An isoleucine with small alanines beside it lies on a helix of this target, a bacterial type II toxin-antitoxin system toxin of the RelE/ParE family. Charged side chains surround this greasy patch, which a 68-residue minibinder faces with its first and third helices. All structures and binding effects here are computer predictions, not laboratory measurements.

Target sequence: MARVVRRRPQARIDLAEYAIFIARENPDAAEKFLNAAQATFQTLLAMPGMGSLCHFSNPELQGIRRWAIKGFDKYLIFYQPIDDGIEVVRIIHASRDIEKIFEAQE

Starting binder: MSEEAYRLLELIKRLFEEAGVPSETIEELMKEFEEAIERKDLENFSDSIIRRAFSIVRKFREEIKKNR

Computed backbone of the complex, before any changes:
Amino acid sequence: MARVVRRRPQARIDLAEYAIFIARENPDAAEKFLNAAQATFQTLLAMPGMGSLCHFSNPELQGIRRWAIKGFDKYLIFYQPIDDGIEVVRIIHASRDIEKIFEAQE
Amino acid sequence: MSEEAYRLLELIKRLFEEAGVPSETIEELMKEFEEAIERKDLENFSDSIIRRAFSIVRKFREEIKKNR
């Protein structure tokens, strides 16, 4: 059975926005960031339970886990296991108010 | 085209502007990127568009260095 990394549209934009921000200073570093993100998605796909479970107030967010992008430890992948792989929900820099961001999504 | 696609294109356009890419070149590149997104799946395509944009910025930076 094929396993998949499904990314929500907002998660795709999250990744792109951070990569473009990095590219303003260094396009090579931005490329490395994208490579690291892809490698980290594959690691999570292989072991979906390895990320830390998040403890949000909103019960609809139960089961979301977090894991840092390899080599870019301030950039957190928020994902959940699904039947055929993982779903990447958001990618958020650790300096931001993460619970507030998820609250705005509903 | 989705709001996410428009947002991506806007971010890329700003990246080119800040890198000093000439306006006419930006217009041509943004048309190319827009057509590519419309032709296919943003889910699989956004990373390749961004990487292409980074390659273009790298090339312009190298050209500026040569002229100094």
């Amino acid at each position: 059975m094929a396993r998949v990394v499904r990314r929500r549209p907002q998660a795709r934009i999250d990744l792109a926005e951070y990569a473009i921000f990095i590219a303003r200073e260094n396009p090579d570093a931005a490329e490395k960031f994208l490579n690291a993100a892809q490698a980290t998605f594959q690691t999570l796909l292989a072991m979906p339970g390895m990320g830390s479970l998040c403890h949000f107030s909103n019960p609809e967010l139960q089961g979301i886990r977090r894991w840092a992008i390899k080599g870019f430890d301030k950039y957190l992948i928020f994902y959940q296991p699904i039947d055929d792989g993982i779903e990447v929900v958001r990618i958020i820099h650790a300096s931001r108010d993460i619970e507030k961001i998820f609250e705005a999504q509903e | 085209m989705s709001e996410e696609a428009y947002r991506l294109l806007e971010l890329i356009k700003r990246l080119f502007e800040e890198a000093g890419v000439p306006s006419e070149t930006i217009e041509e590149l943004m048309k190319e990127f827009e057509e590519a997104i419309e032709r296919k799946d943003l889910e699989n395509f956004s990373d390749s568009i961004i990487r292409r944009a980074f390659s273009i910025v790298r090339k312009f930076r190298e050209e500026i260095k040569k002229n100094r």

That isoleucine is the target's I20. Every change is made to the binder, and each variant is compared with the reference, the best design so far, beginning with the starting binder.

## Glutamines at 11 and 54

Can L11→Q + F54→Q be regarded as beneficial for engaging the target? No, it is predicted to be highly detrimental, with no reliable placement of the binder. In the reference, binder L11 lies against target E17 and I20, while binder F54 covers target A19, I20, A23, A30 and L34. Polar amides probably make poor covers for this patch, though either change could be responsible.

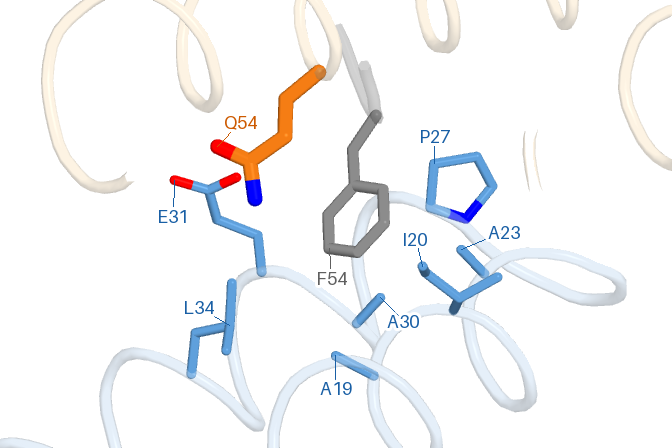
F54→Q, laid onto the earlier pose near target I20, A23 and L34, with the old side chain gray, the new one orange and target residues blue. Throughout, dashed lines are the polar contacts of just the one model drawn; only those that persist from model to model count as bonds in the text.

## Charges at 7 and 47

Does R7→L + D47→R push affinity up or down? Far down, by prediction, and the bound arrangement becomes uncertain. The changes remove the salt bridges from binder R7 to target E17 and from binder D47 to the target's own R7. Bringing an arginine toward another arginine may add repulsion.

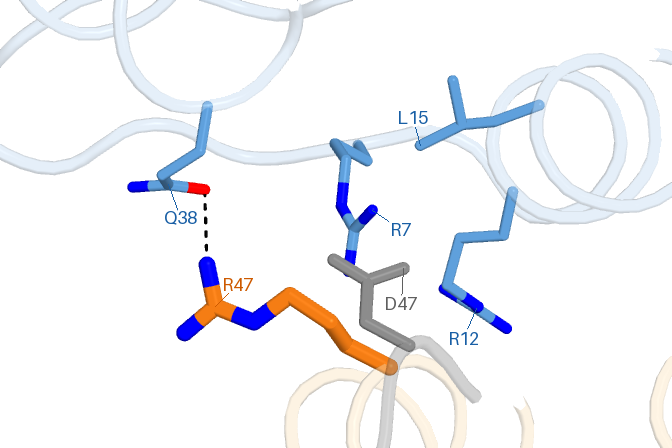
D47→R with target R7, R12, L15 and Q38.

## Three amides and a lysine

E4→Q + D47→N + R51→N + R61→K: keep or toss? Toss; predicted binding worsens greatly, leaving no trustworthy complex. In the reference, binder E4 touches target I13, binder D47 and R51 pair with target R7 and E31, and binder R61 hydrogen-bonds to the backbone of target R24. Modest swaps may add up when they disturb several polar links together.

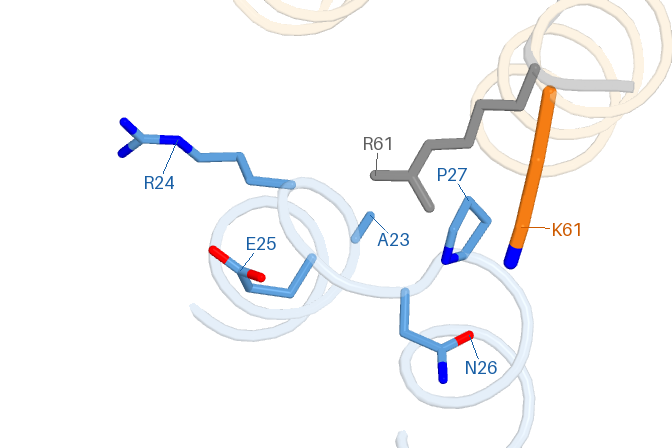
R61→K, laid onto the earlier pose near target R24 and P27.

## Positions 8, 15, 43 and 58

Does L8→P + L15→V + E43→D + R58→K improve binding? No, it is a large predicted regression. Binder D43 and K58 form salt bridges with target R12 and D28, but binder V15 retains only target R24, losing the leucine's reach to I20 and A23. Proline also tends to disrupt helices, so the binder's first helix may suffer twice.

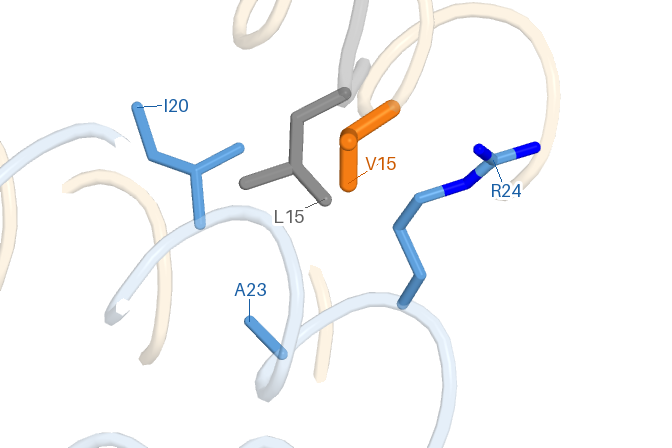
L15→V with target I20, A23 and R24.

## Along the first helix

Is binding lost with E4→W + R7→H + L15→I? Yes, it declines steeply in the model, which finds no dependable way to dock the binder. Histidine is shorter than arginine and mostly uncharged, so it probably cannot sustain the salt bridge to target E17. Isoleucine's early branch may fit poorly near target I20, and tryptophan adds bulk near target I13. Their effects cannot be separated.

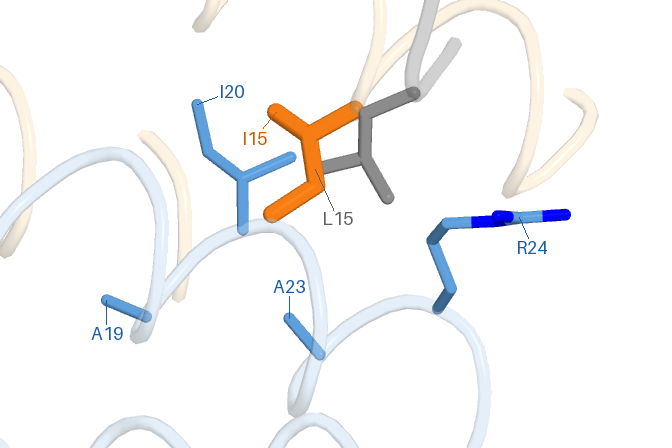
L15→I with target I20, A23 and R24.

## Positions 14, 46, 50 and 51

Is R14→G + S46→F + I50→L + R51→Y worth pursuing? Yes, it is predicted to bind better, and it becomes the reference. Binder F46 rests on target R12 and A16, where serine only grazed R12. Binder L50 extends beyond target A16 to I20 and L34. Binder Y51 gives up the salt bridge to target E31 but still lies along E31 and L34 and hydrogen-bonds to N35. Position 14 makes no stable contact either way. Broader nonpolar coverage plausibly explains the gain, which belongs to the whole set.

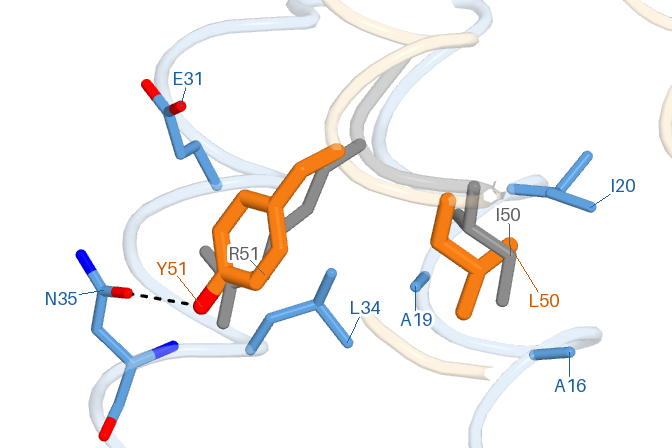
R51→Y + I50→L with target A16, I20, E31, L34 and N35.

## Smaller side chains at 8 and 15

Can L8→V + L15→S be considered beneficial? No, it is computed to be very harmful. Binder V8 sits more snugly against target I13 and A16 than leucine did, but binder S15 merely brushes target I20 and R24 and misses A23. Losing the leucine's nonpolar bulk at 15 is the likelier cause.

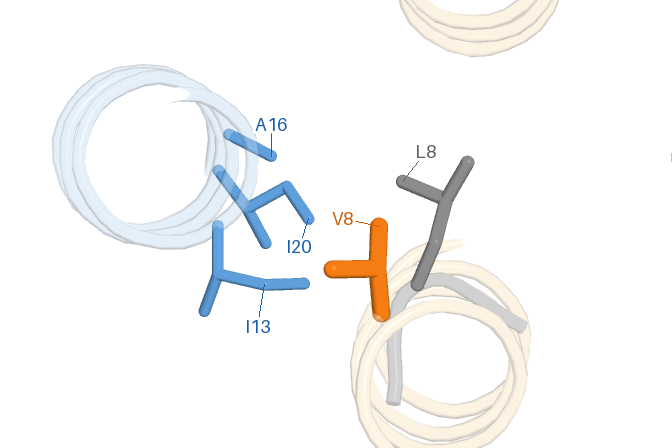
L8→V with target I13, A16 and I20.

## Along the third helix

Which way does E43→W + F46→Y + D47→E + Y51→K move affinity? Sharply down, the prediction says. Binder W43 and Y46 hold no stable target contacts, so both positions let go of target R12. Binder E47 loses the aspartate's bonds to target R7 and Q38, although binder K51 keeps a hydrogen bond to target N35. This end of the helix appears to loosen.

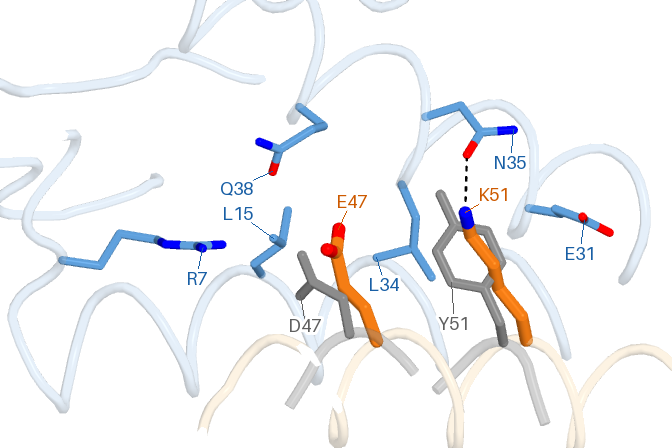
Y51→K + D47→E with target R7, E31, L34, N35 and Q38.

## Positions 19 and 47

A19→Q + D47→F: keep or toss? Keep; modelled binding improves, and this is the new reference. Binder Q19 hydrogen-bonds to the backbone of target R24, where alanine made no lasting contact. Binder F47 trades the aspartate's bonds to target R7 and Q38 for contact with target L15, L34 and Q38. That salt bridge is thus dispensable here, perhaps because the ring covers nearby leucines, though the glutamine may share the credit.

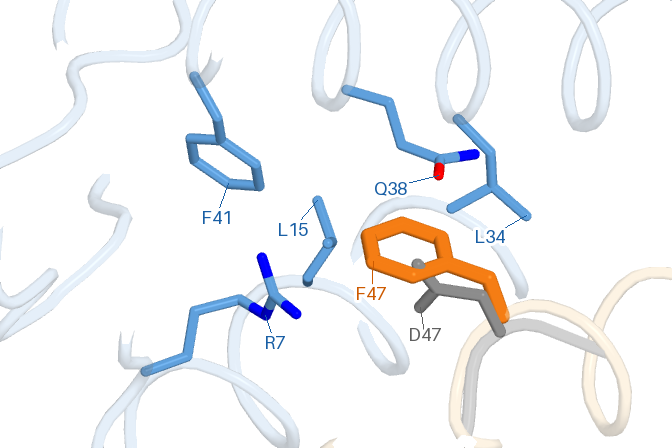
D47→F with target R7, L15, L34, Q38 and F41.

## Conservative swaps at 18 and 42

Does E18→D + L42→I represent an improvement? No; predicted binding is about the same, so the reference stays. The shorter binder D18 still forms a salt bridge with target R24, and binder position 42 only skims target R12 before and after. Both changes largely preserve the local chemistry.

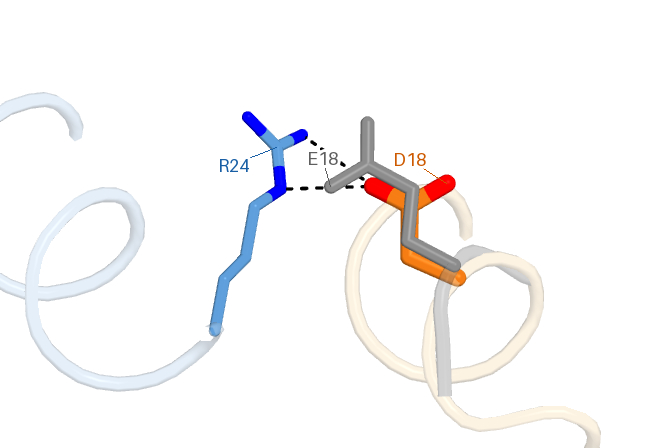
E18→D with target R24.

## Positions 4, 18, 47 and 58

Is binding lost with E4→Y + E18→S + F47→M + R58→M? No, it is roughly preserved in the model, and the reference stands. Binder M47 meets target L15, L34 and Q38, as phenylalanine did. The other changes remove salt bridges to target R12, R24, D28 and E31, yet binder Y4 lies against target P9, Q10 and I13, binder S18 against target R24, and binder M58 against target P27 and E31. These charge pairs may matter little, or the new packing may compensate.

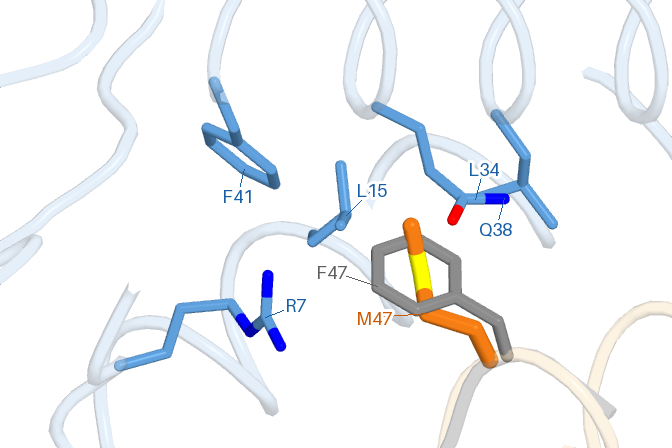
F47→M with target L15, L34 and Q38.

## Positions 8, 46 and 57

Is L8→V + F46→Y + V57→I worth taking further? No, it is expected to bind worse. Binder V8 again settles against target I13 and A16, and binder I57 keeps the valine's contact with target P27. Binder Y46 retains target R12 but loses L15 and A16. Both variants with this tyrosine lose contacts there, suggesting that its hydroxyl fits poorly, though neither tests it alone.

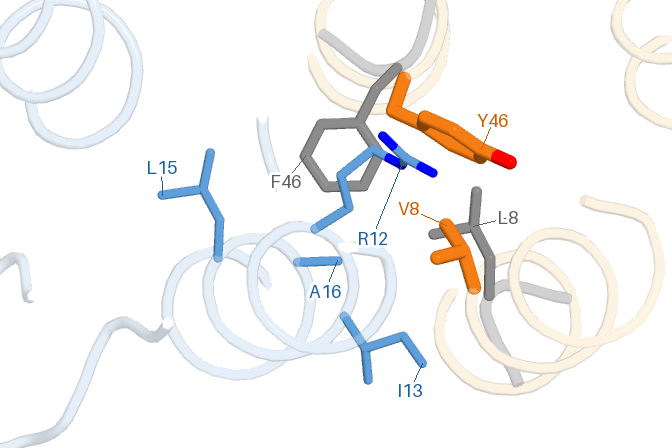
F46→Y + L8→V with target R12, I13, L15 and A16.

## Positions 18, 42 and 54

Can E18→A + L42→I + F54→P be seen as helpful? No, the prediction is much worse, and the binder has no credible placement. Binder I42 was tolerated earlier, as was losing the salt bridge from binder position 18. Suspicion therefore falls on proline, which removes the ring over target I20 and L34 and may kink the binder's third helix.

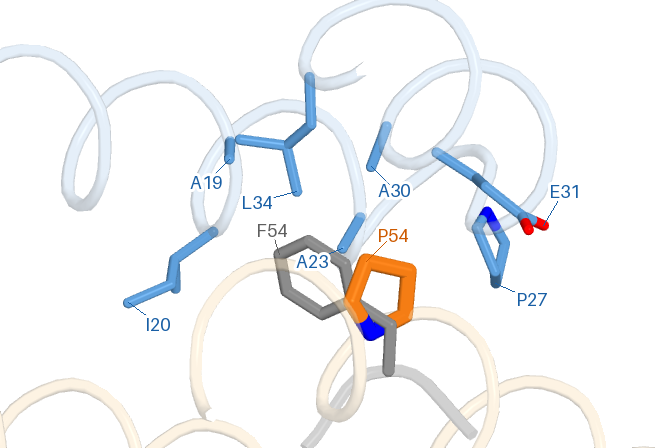
F54→P with target A19, I20, A23, A30 and L34.

## Positions 18, 43 and 45

Does E18→S + E43→K + F45→V send affinity up or down? Up, by prediction, making this the reference. Binder S18 replaces a salt bridge to target R24 with a hydrogen bond. Binder K43 gives up the glutamate's links to target R7 and R12, keeping only a glancing contact with R12. Binder position 45 has no stable target contact either way. The contacts do not explain this gain.

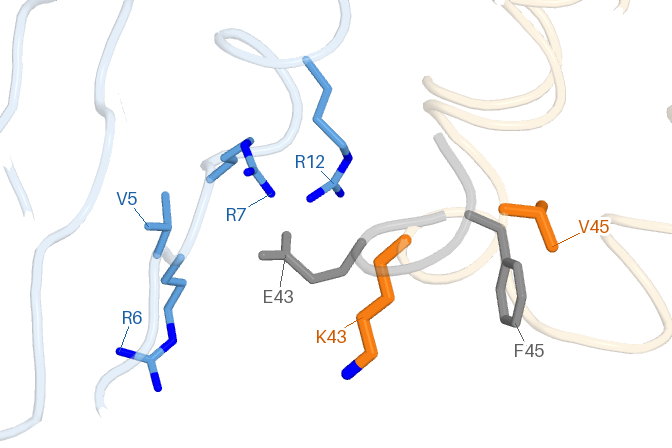
E43→K + F45→V with target R7 and R12.

## Charges at 18 and 54

S18→D + F54→K: keep or toss? Toss; computed binding is far weaker. Binder D18 and K54 form salt bridges with target R24 and E31, but the lysine abandons target A19, I20, A23, A30 and L34. Since aspartate at 18 was tolerated before, the lost ring is the probable cause, and the new charge pairs do not make up for it.

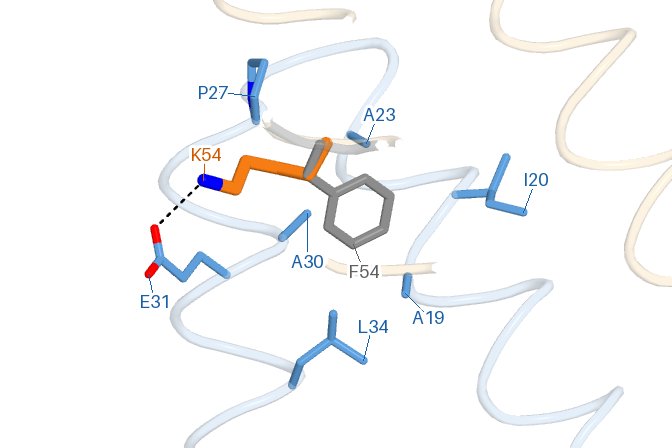
F54→K with target I20, P27, E31 and L34.

## Positions 7 and 54

Does R7→D + F54→G improve binding? No, it is a severe predicted regression, with no convincing bound arrangement. Binder D7 would face target E17 with a like charge in place of a salt bridge. Glycine at binder position 54 leaves the nonpolar patch uncovered and favors helices poorly. Either could be enough.

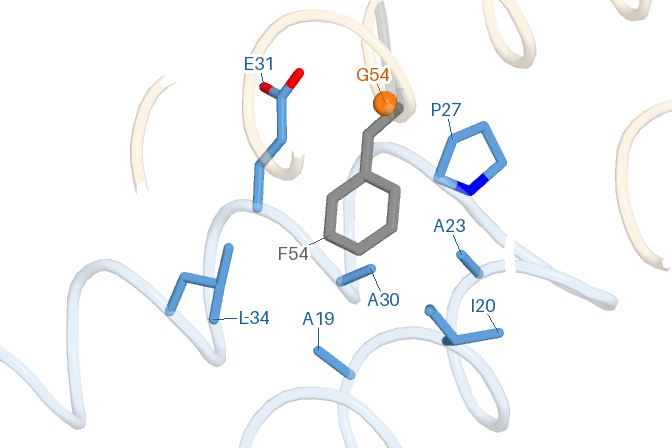
F54→G, laid onto the earlier pose near target I20, A23, A30 and L34.

## What this target wants

The best design carries R14→G + E18→S + A19→Q + E43→K + F45→V + S46→F + D47→F + I50→L + R51→Y. It is predicted to bind far better than the start, with a confidently modelled interface.

Final binder: MSEEAYRLLELIKGLFESQGVPSETIEELMKEFEEAIERKDLKNVFFSILYRAFSIVRKFREEIKKNR

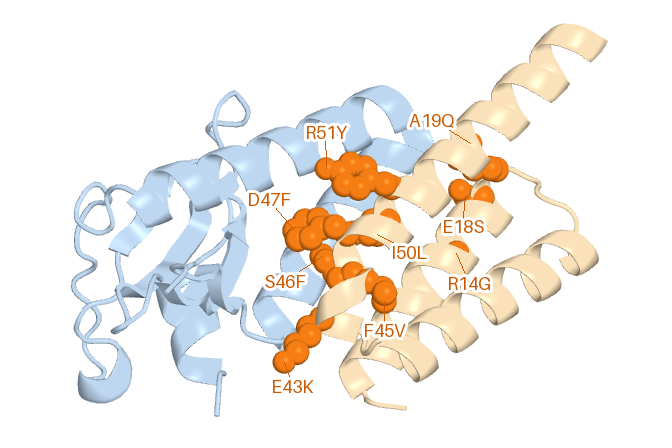
The final complex, with the target pale blue, the binder pale orange and side chains that differ from the start as orange spheres.

The predictions favor nonpolar coverage around target I20 and L34, supplied by binder F54 and leucines at 11, 15 and 50. They favor extending it with phenylalanine at binder position 46, phenylalanine or methionine at 47, and tyrosine at 51, which also hydrogen-bonds to target N35 and Q38.

Around that core, the favored design keeps binder R7 paired with target E17, and binder Q19 and R61 bonded to the backbone of target R24. Salt bridges from binder positions 4, 18, 43, 47 and 58 appear more negotiable.

The predictions argue against replacing binder F54, L15 or R7, against tyrosine at 46, and against proline within the contacting helices. Because every variant combines changes, these preferences remain inferences, best supported where several variants agree.